Binder replacements against human BTBD19

The target is human BTB/POZ domain-containing protein 19 (BTBD19).

Target sequence: MEPLGLVVHGKAEPFSAALRSLVNNPRYSDVCFVVGQERQEVFAHRCLLACRCNFFQRLLGTEPGPGVPSPVVLSTVPTEAFLAVLEFLYTNSVKLYRHSVLEVLTAAVEYGLEELRELCLQFVVKVLDVDLVCEALQVAVTFGLGQLQERCVAFIEAHSQEALRTRGFLELSAAALLPLLRSDKLCVDEAELVRAARSWARVGAAVLERPVAEVAAPVVKELRLALLAPAELSALEEQNRQEPLIPVEQIVEAWKCHALRRGDEARGAPCRRRRGTLPREHHRFLDLSFK

Starting minibinder sequence: MTIYMIRIWASKHSPEHIIAFAWEMAREHAEEGWEIWIRIYGGSPDMLREILEALKELLEKAGLKVEVEIKDGTIYIWARE

The predicted pose of the binder on its target:
Amino acid sequence: MEPLGLVVHGKAEPFSAALRSLVNNPRYSDVCFVVGQERQEVFAHRCLLACRCNFFQRLLGTEPGPGVPSPVVLSTVPTEAFLAVLEFLYTNSVKLYRHSVLEVLTAAVEYGLEELRELCLQFVVKVLDVDLVCEALQVAVTFGLGQLQERCVAFIEAHSQEALRTRGFLELSAAALLPLLRSDKLCVDEAELVRAARSWARVGAAVLERPVAEVAAPVVKELRLALLAPAELSALEEQNRQEPLIPVEQIVEAWKCHALRRGDEARGAPCRRRRGTLPREHHRFLDLSFK
Amino acid sequence: MTIYMIRIWASKHSPEHIIAFAWEMAREHAEEGWEIWIRIYGGSPDMLREILEALKELLEKAGLKVEVEIKDGTIYIWARE
């Protein structure tokens, strides 16, 4: 039989404040991190890191070497984000800011800190805006954060025209762009969406040093060209001749829809309207394809 | 032991660039006694297979002890002498 006892607690804030004073403090430190592109030195305490985090337990090993603390280089994490992680590990609390939360979230995922990850996710959702949402979507897709991805997609669906004009949109991966292009809920007309996709592909082409058409290939089938008016489709053909974006076969299928006055029933949703689709005369024929 | 950890975003680089960068970092730092931890995030399954096959072959031919894991669209590589 286990003896009965009473757990008693000291004041939390003085305890937390004492541990916070050790964050990036060389006093008693036994490891030095070299962090980020600026190679900032950050002092830390192995016992606090290893007991709170399996990633750091494996990273730091069982024993420091004799003498000087062994350096650990974390070349790509920003210093601010790393210090936030340390503060959380030392004190079980951290102040989050909009400008750094996605990097803290990234670090939390990388280091396997599930509670910090969830706290960061809750904060991102609270501060989500037009200028953050695409970067947040990219992080969500990269790390498979399904709830954040759904929230970002919903936000973009509600603010489609503004979101498509952001730098963050232009920097999306093809994998992050696909959920957006598949959405019937986008509040943008297909002609504008085609222009946004070309701008996106141009930026990707410059960054990846690949042809525009190669960058666009994973996503272009999600563009619903049958929704374009004949004059718009003709203008797209001229643009495509000068700067190839869309396979000519896809443009031909859109012309077939116009010529036959039918939707493309065999190809799924290439003629289905979106929330922001502006009306065109030929759209009255597309509804027949749903039966 | 000294540890050099890097992350690479597969969505922002070609497979050829990723392979070359990771190979350079691993060989250069491992010869100086560093243990190299590489995490490559994102990328299609075909891209990940291409990268992993090439890097493992290069690292092993260089005589390094290589551990690799693919999990949830991420490549994890640990390399040392």

All structures and binding changes described here are computed predictions, not laboratory measurements.

If the binder carries p.His29Gln, is its binding predicted to get stronger?

Result: No, it is predicted to weaken, so the starting design remains the reference. Neither side chain at this first-helix position holds a steady target contact. Elsewhere, binder Met5, Arg7 and Trp9 lose some packing, for no evident local reason.

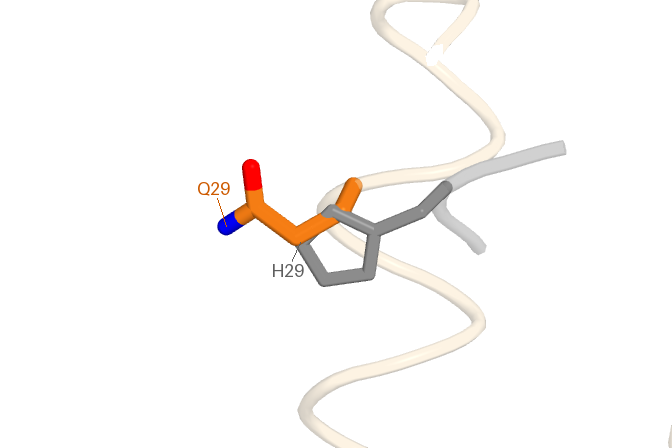
Close-up of p.His29Gln, with the old side chain gray and the new one orange; target residues, otherwise blue, are too distant to be drawn. Dashes in these pictures mark polar contacts in a single prediction; only those that persist from model to model count as bonds in the text.

Is p.His29Tyr expected to enhance or reduce affinity?

Result: It is expected to enhance affinity slightly, and this mutant becomes the reference. Unlike histidine, tyrosine hydrogen-bonds to target Arg39, plausibly because it reaches farther. Binder Tyr4 also gains a hydrogen bond to target Ser75.

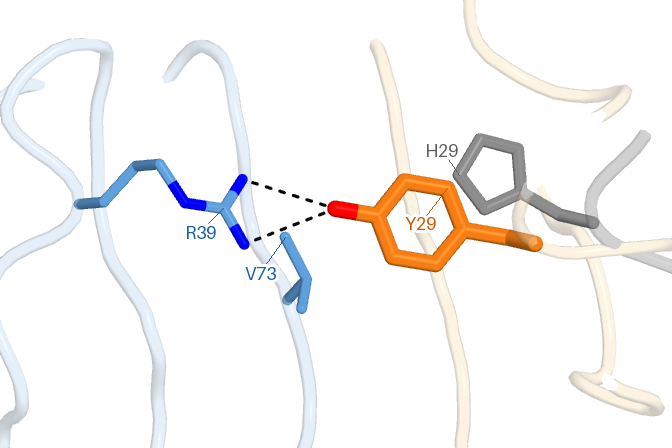
Close-up of p.His29Tyr with target Arg39 and Val73.

With p.Ile3Gln/p.Met5Glu/p.Tyr29Gln, does the modelled binder become less sticky toward the target?

Result: Yes, it is predicted to be far less sticky, and the reference stands. In the reference's first strand, Ile3 rests against target Leu59, and Met5 against target Phe55 and Leu74, while helical Tyr29 bonds to target Arg39. The mutant cannot be placed reliably. Polar or charged groups probably suit that hydrophobic patch poorly, but no single replacement can be blamed.

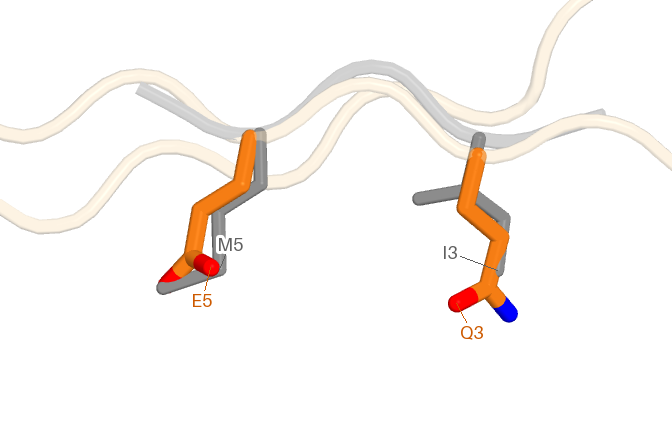
Close-up of p.Ile3Gln/p.Met5Glu, with the old binder laid onto the new pose and no target residue near enough to draw.

Would p.Met5Gln/p.Glu16Asp/p.His17Lys strengthen predicted binding?

Result: No, predicted binding weakens, and the reference is kept. Gln5 preserves the backbone pairing with target Val73 and Ser75 and still touches Leu74, but loses Phe55. In the binder's first helix, Lys17 forms a salt bridge with target Glu209, where histidine only packed. Asp16, replacing a glutamate with no steady contact in the reference, brings a like charge near that same Glu209. Repulsion and poorer hydrophobic packing may both contribute.

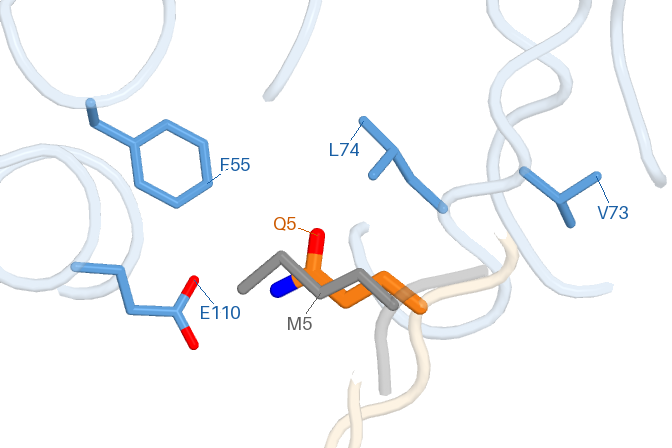
Close-up of p.Met5Gln with target Phe55, Val73, Leu74 and Glu110.

Is p.Met1Ser/p.Met5Phe/p.His17Arg expected to raise or lower affinity?

Result: It is expected to raise affinity, and all three replacements enter the reference. Phe5 keeps the backbone pairing and lies against target Leu74 and Glu110, rather than Leu74 and Phe55. Arg17 retains histidine's packing against target Glu209 and adds a salt bridge. Ser1 gives up methionine's glancing contact with target Ser70 and Pro71. The aromatic ring and the charge pair are both plausible contributors, but neither is tested alone.

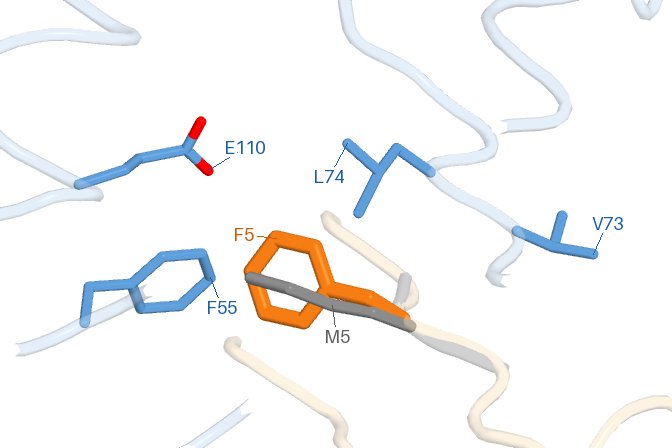
Close-up of p.Met5Phe with target Phe55, Val73, Leu74 and Glu110.

With p.Tyr4Thr, is the binder predicted to hold the target less tightly?

Result: No, its predicted hold is about the same, and the reference keeps Tyr4. On the first strand, tyrosine touches target Val73 and Ser75, while threonine reaches only Val73. Binder Phe5 loses its hydrogen bonding to Ser75, but new contacts with target Ser70, Val72 and Val73 may compensate.

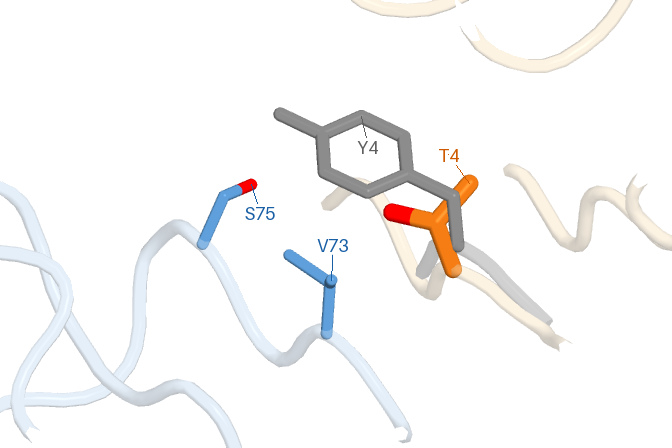
Close-up of p.Tyr4Thr with target Val73 and Ser75.

If the binder carries p.Trp9Tyr, does computed binding get stronger?

Result: No, computed binding stays about level, so Trp9 remains. This first-strand tryptophan spans target Thr106, Thr142 and Phe143, whereas the smaller tyrosine meets only Thr142. The wider coverage appears dispensable here.

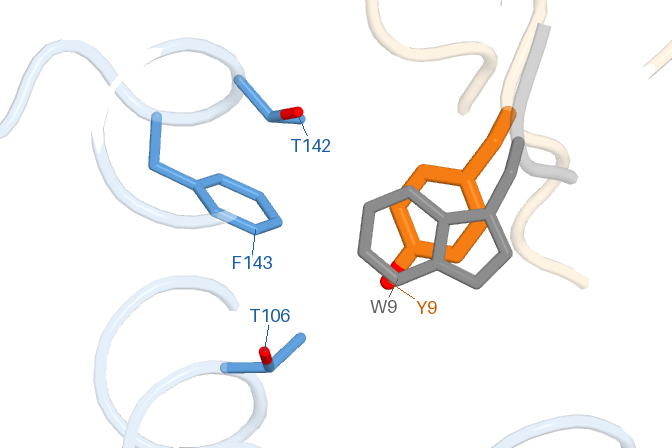
Close-up of p.Trp9Tyr with target Thr106, Thr142 and Phe143.

Is p.Ser11Phe expected to be affinity-enhancing or affinity-reducing?

Result: It is expected to be enhancing, and Phe11 joins the reference. Serine in this binder loop touches target Ser173; phenylalanine keeps that contact and also reaches Gln138. A larger side chain may fill the space better, although this does not show that the Gln138 contact is responsible.

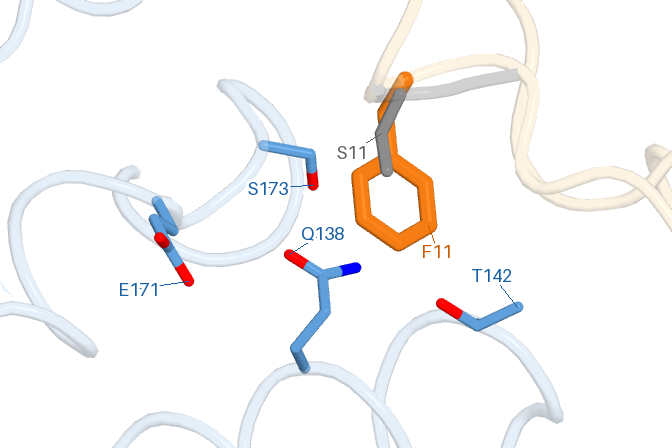
Close-up of p.Ser11Phe with target Gln138, Thr142, Glu171 and Ser173.

Does p.Trp34Val make the modelled binder less sticky?

Result: Yes, it is predicted to be slightly less sticky, and the reference is unchanged. The loop tryptophan lies against target Pro71 and Val73, while valine, probably too short, makes no lasting contact. Nearby, the binder's first strand gains a backbone hydrogen bond to target Pro71 but loses one to Ser75.

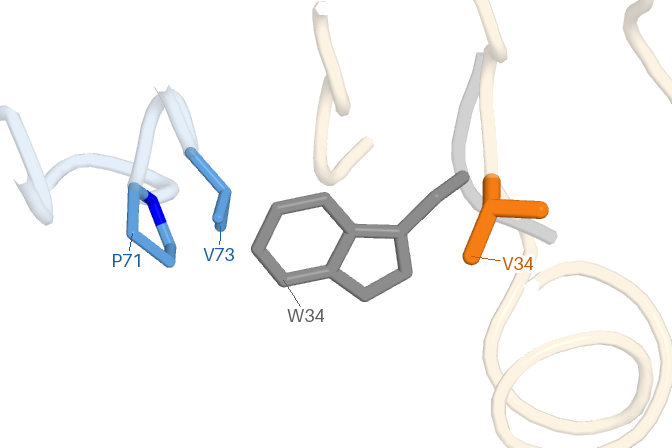
Close-up of p.Trp34Val with target Pro71 and Val73.

Would a binder carrying p.Arg7Tyr be predicted to bind more strongly?

Result: No, predicted binding is far weaker, and Arg7 stays. From the first strand, arginine forms salt bridges with target Glu103 and Glu110 and also contacts Thr76. With tyrosine, no dependable bound arrangement emerges. Since this replacement comes alone, it suggests that a positive charge facing those glutamates matters greatly.

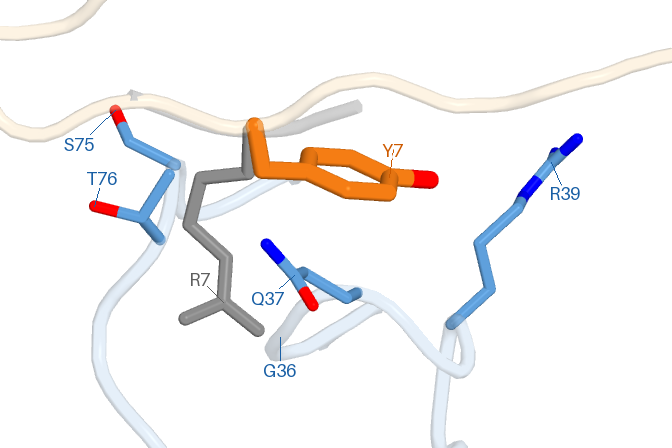
Close-up of p.Arg7Tyr, with the old binder laid onto the new pose, showing target Gly36, Gln37, Arg39, Ser75 and Thr76.

Is p.Trp34Tyr expected to increase or decrease affinity?

Result: It is expected to increase affinity, making this mutant the reference. Tyrosine maintains the packing against target Val73 and hydrogen-bonds to the backbone of Pro71, which tryptophan simply leaned on. A ring tipped with a hydroxyl seems to suit this mix of nonpolar surface and exposed backbone. Binder Tyr41 also gains contact with target Thr142.

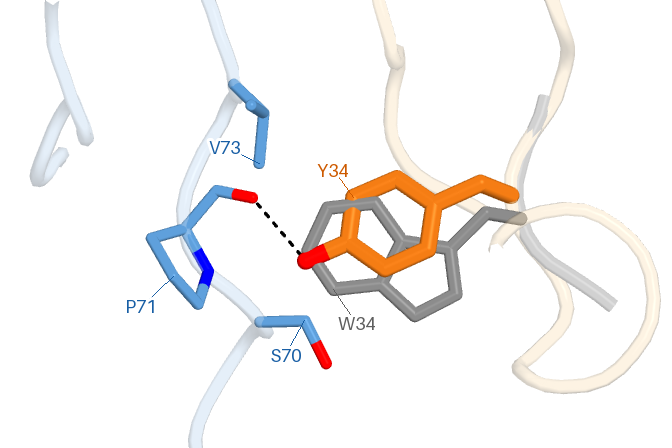
Close-up of p.Trp34Tyr with target Ser70, Pro71 and Val73.

With p.Phe11Asn, does the binder's predicted grip loosen?

Result: No, the predicted grip is about equal, and the reference keeps Phe11. Asparagine touches target Ser173 but not Gln138, while binder Pro15 gains contact with target Arg210. Neither an aromatic ring nor the Gln138 contact therefore seems essential.

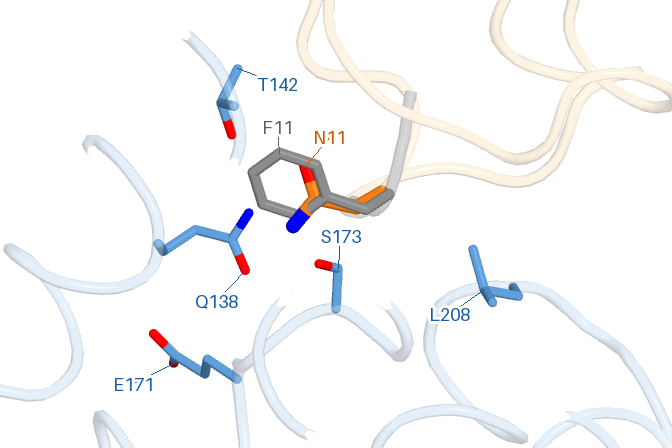
Close-up of p.Phe11Asn with target Gln138, Thr142, Glu171, Ser173 and Leu208.

If the binder carries p.Ile3Leu, does modelled binding strengthen?

Result: No, modelled binding is much the same, so Ile3 is retained. Leucine preserves the contact with target Leu59 and the backbone pairing with Val73, and additionally touches Val72. Binder Trp37 loses its contact with Leu59. Either hydrophobic isomer appears to fit.

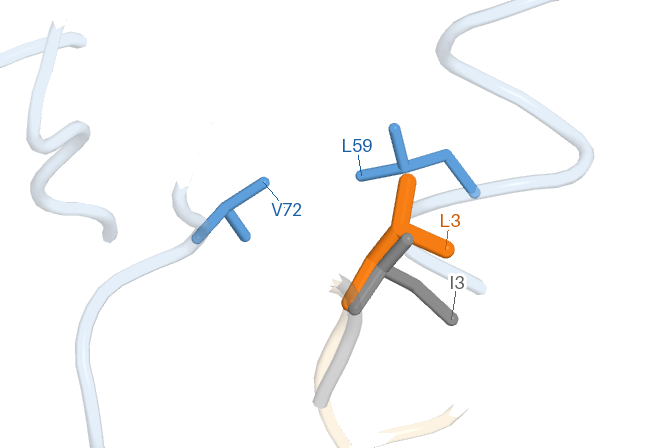
Close-up of p.Ile3Leu with target Leu59 and Val72.

Is p.Phe11His expected to enhance or reduce affinity?

Result: It is expected to do neither, and the reference stands. Histidine sits against target Gln138 and Ser173 as phenylalanine does. Phenylalanine, asparagine and histidine are all larger than serine, so size may matter more than polarity, though the contacts do not settle this.

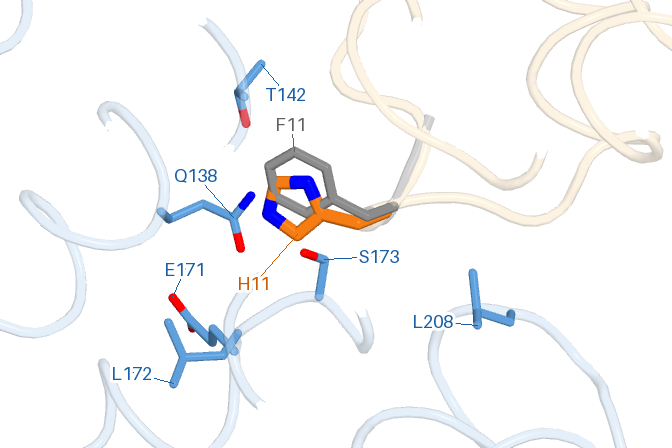
Close-up of p.Phe11His with target Gln138, Thr142, Glu171, Leu172, Ser173 and Leu208.

The best design overall carries p.Met1Ser/p.Met5Phe/p.Ser11Phe/p.His17Arg/p.His29Tyr/p.Trp34Tyr. Its interface is confidently modelled, and its predicted binding is far better than that of the starting design.

Final sequence: STIYFIRIWAFKHSPERIIAFAWEMAREYAEEGYEIWIRIYGGSPDMLREILEALKELLEKAGLKVEVEIKDGTIYIWARE

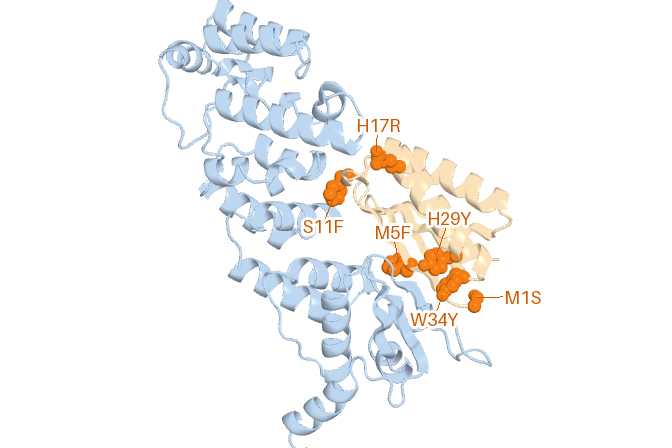
The whole final complex, with the target pale blue, the binder pale orange and side chains that differ from the start as orange spheres.

Against this target, the predictions favor a binder whose first strand pairs with the backbone of target Val73 and Ser75. That strand does best with isoleucine or leucine at position 3, a hydrophobic residue such as phenylalanine at 5, and arginine at 7 facing target Glu103 and Glu110. Threonine at 4 and tyrosine at 9 are each tolerated. On the binder's second strand, Trp37 covers target Phe55, Arg58 and Leu59, while binder Arg39 and Tyr41 hydrogen-bond to target Glu110, though alternatives there are untested.

Around this core, the predictions favor tyrosine at binder positions 29 and 34, and phenylalanine, histidine or asparagine at 11. Arginine at 17 complements target Glu209, although its support, like that for Phe5, comes only from a combined mutant. They disfavor trading Arg7 for tyrosine, glutamine at 29 and, mildly, valine at 34. On the less direct evidence of combined replacements, they also argue against polar side chains at 3 and 5 and an acidic group close to target Glu209.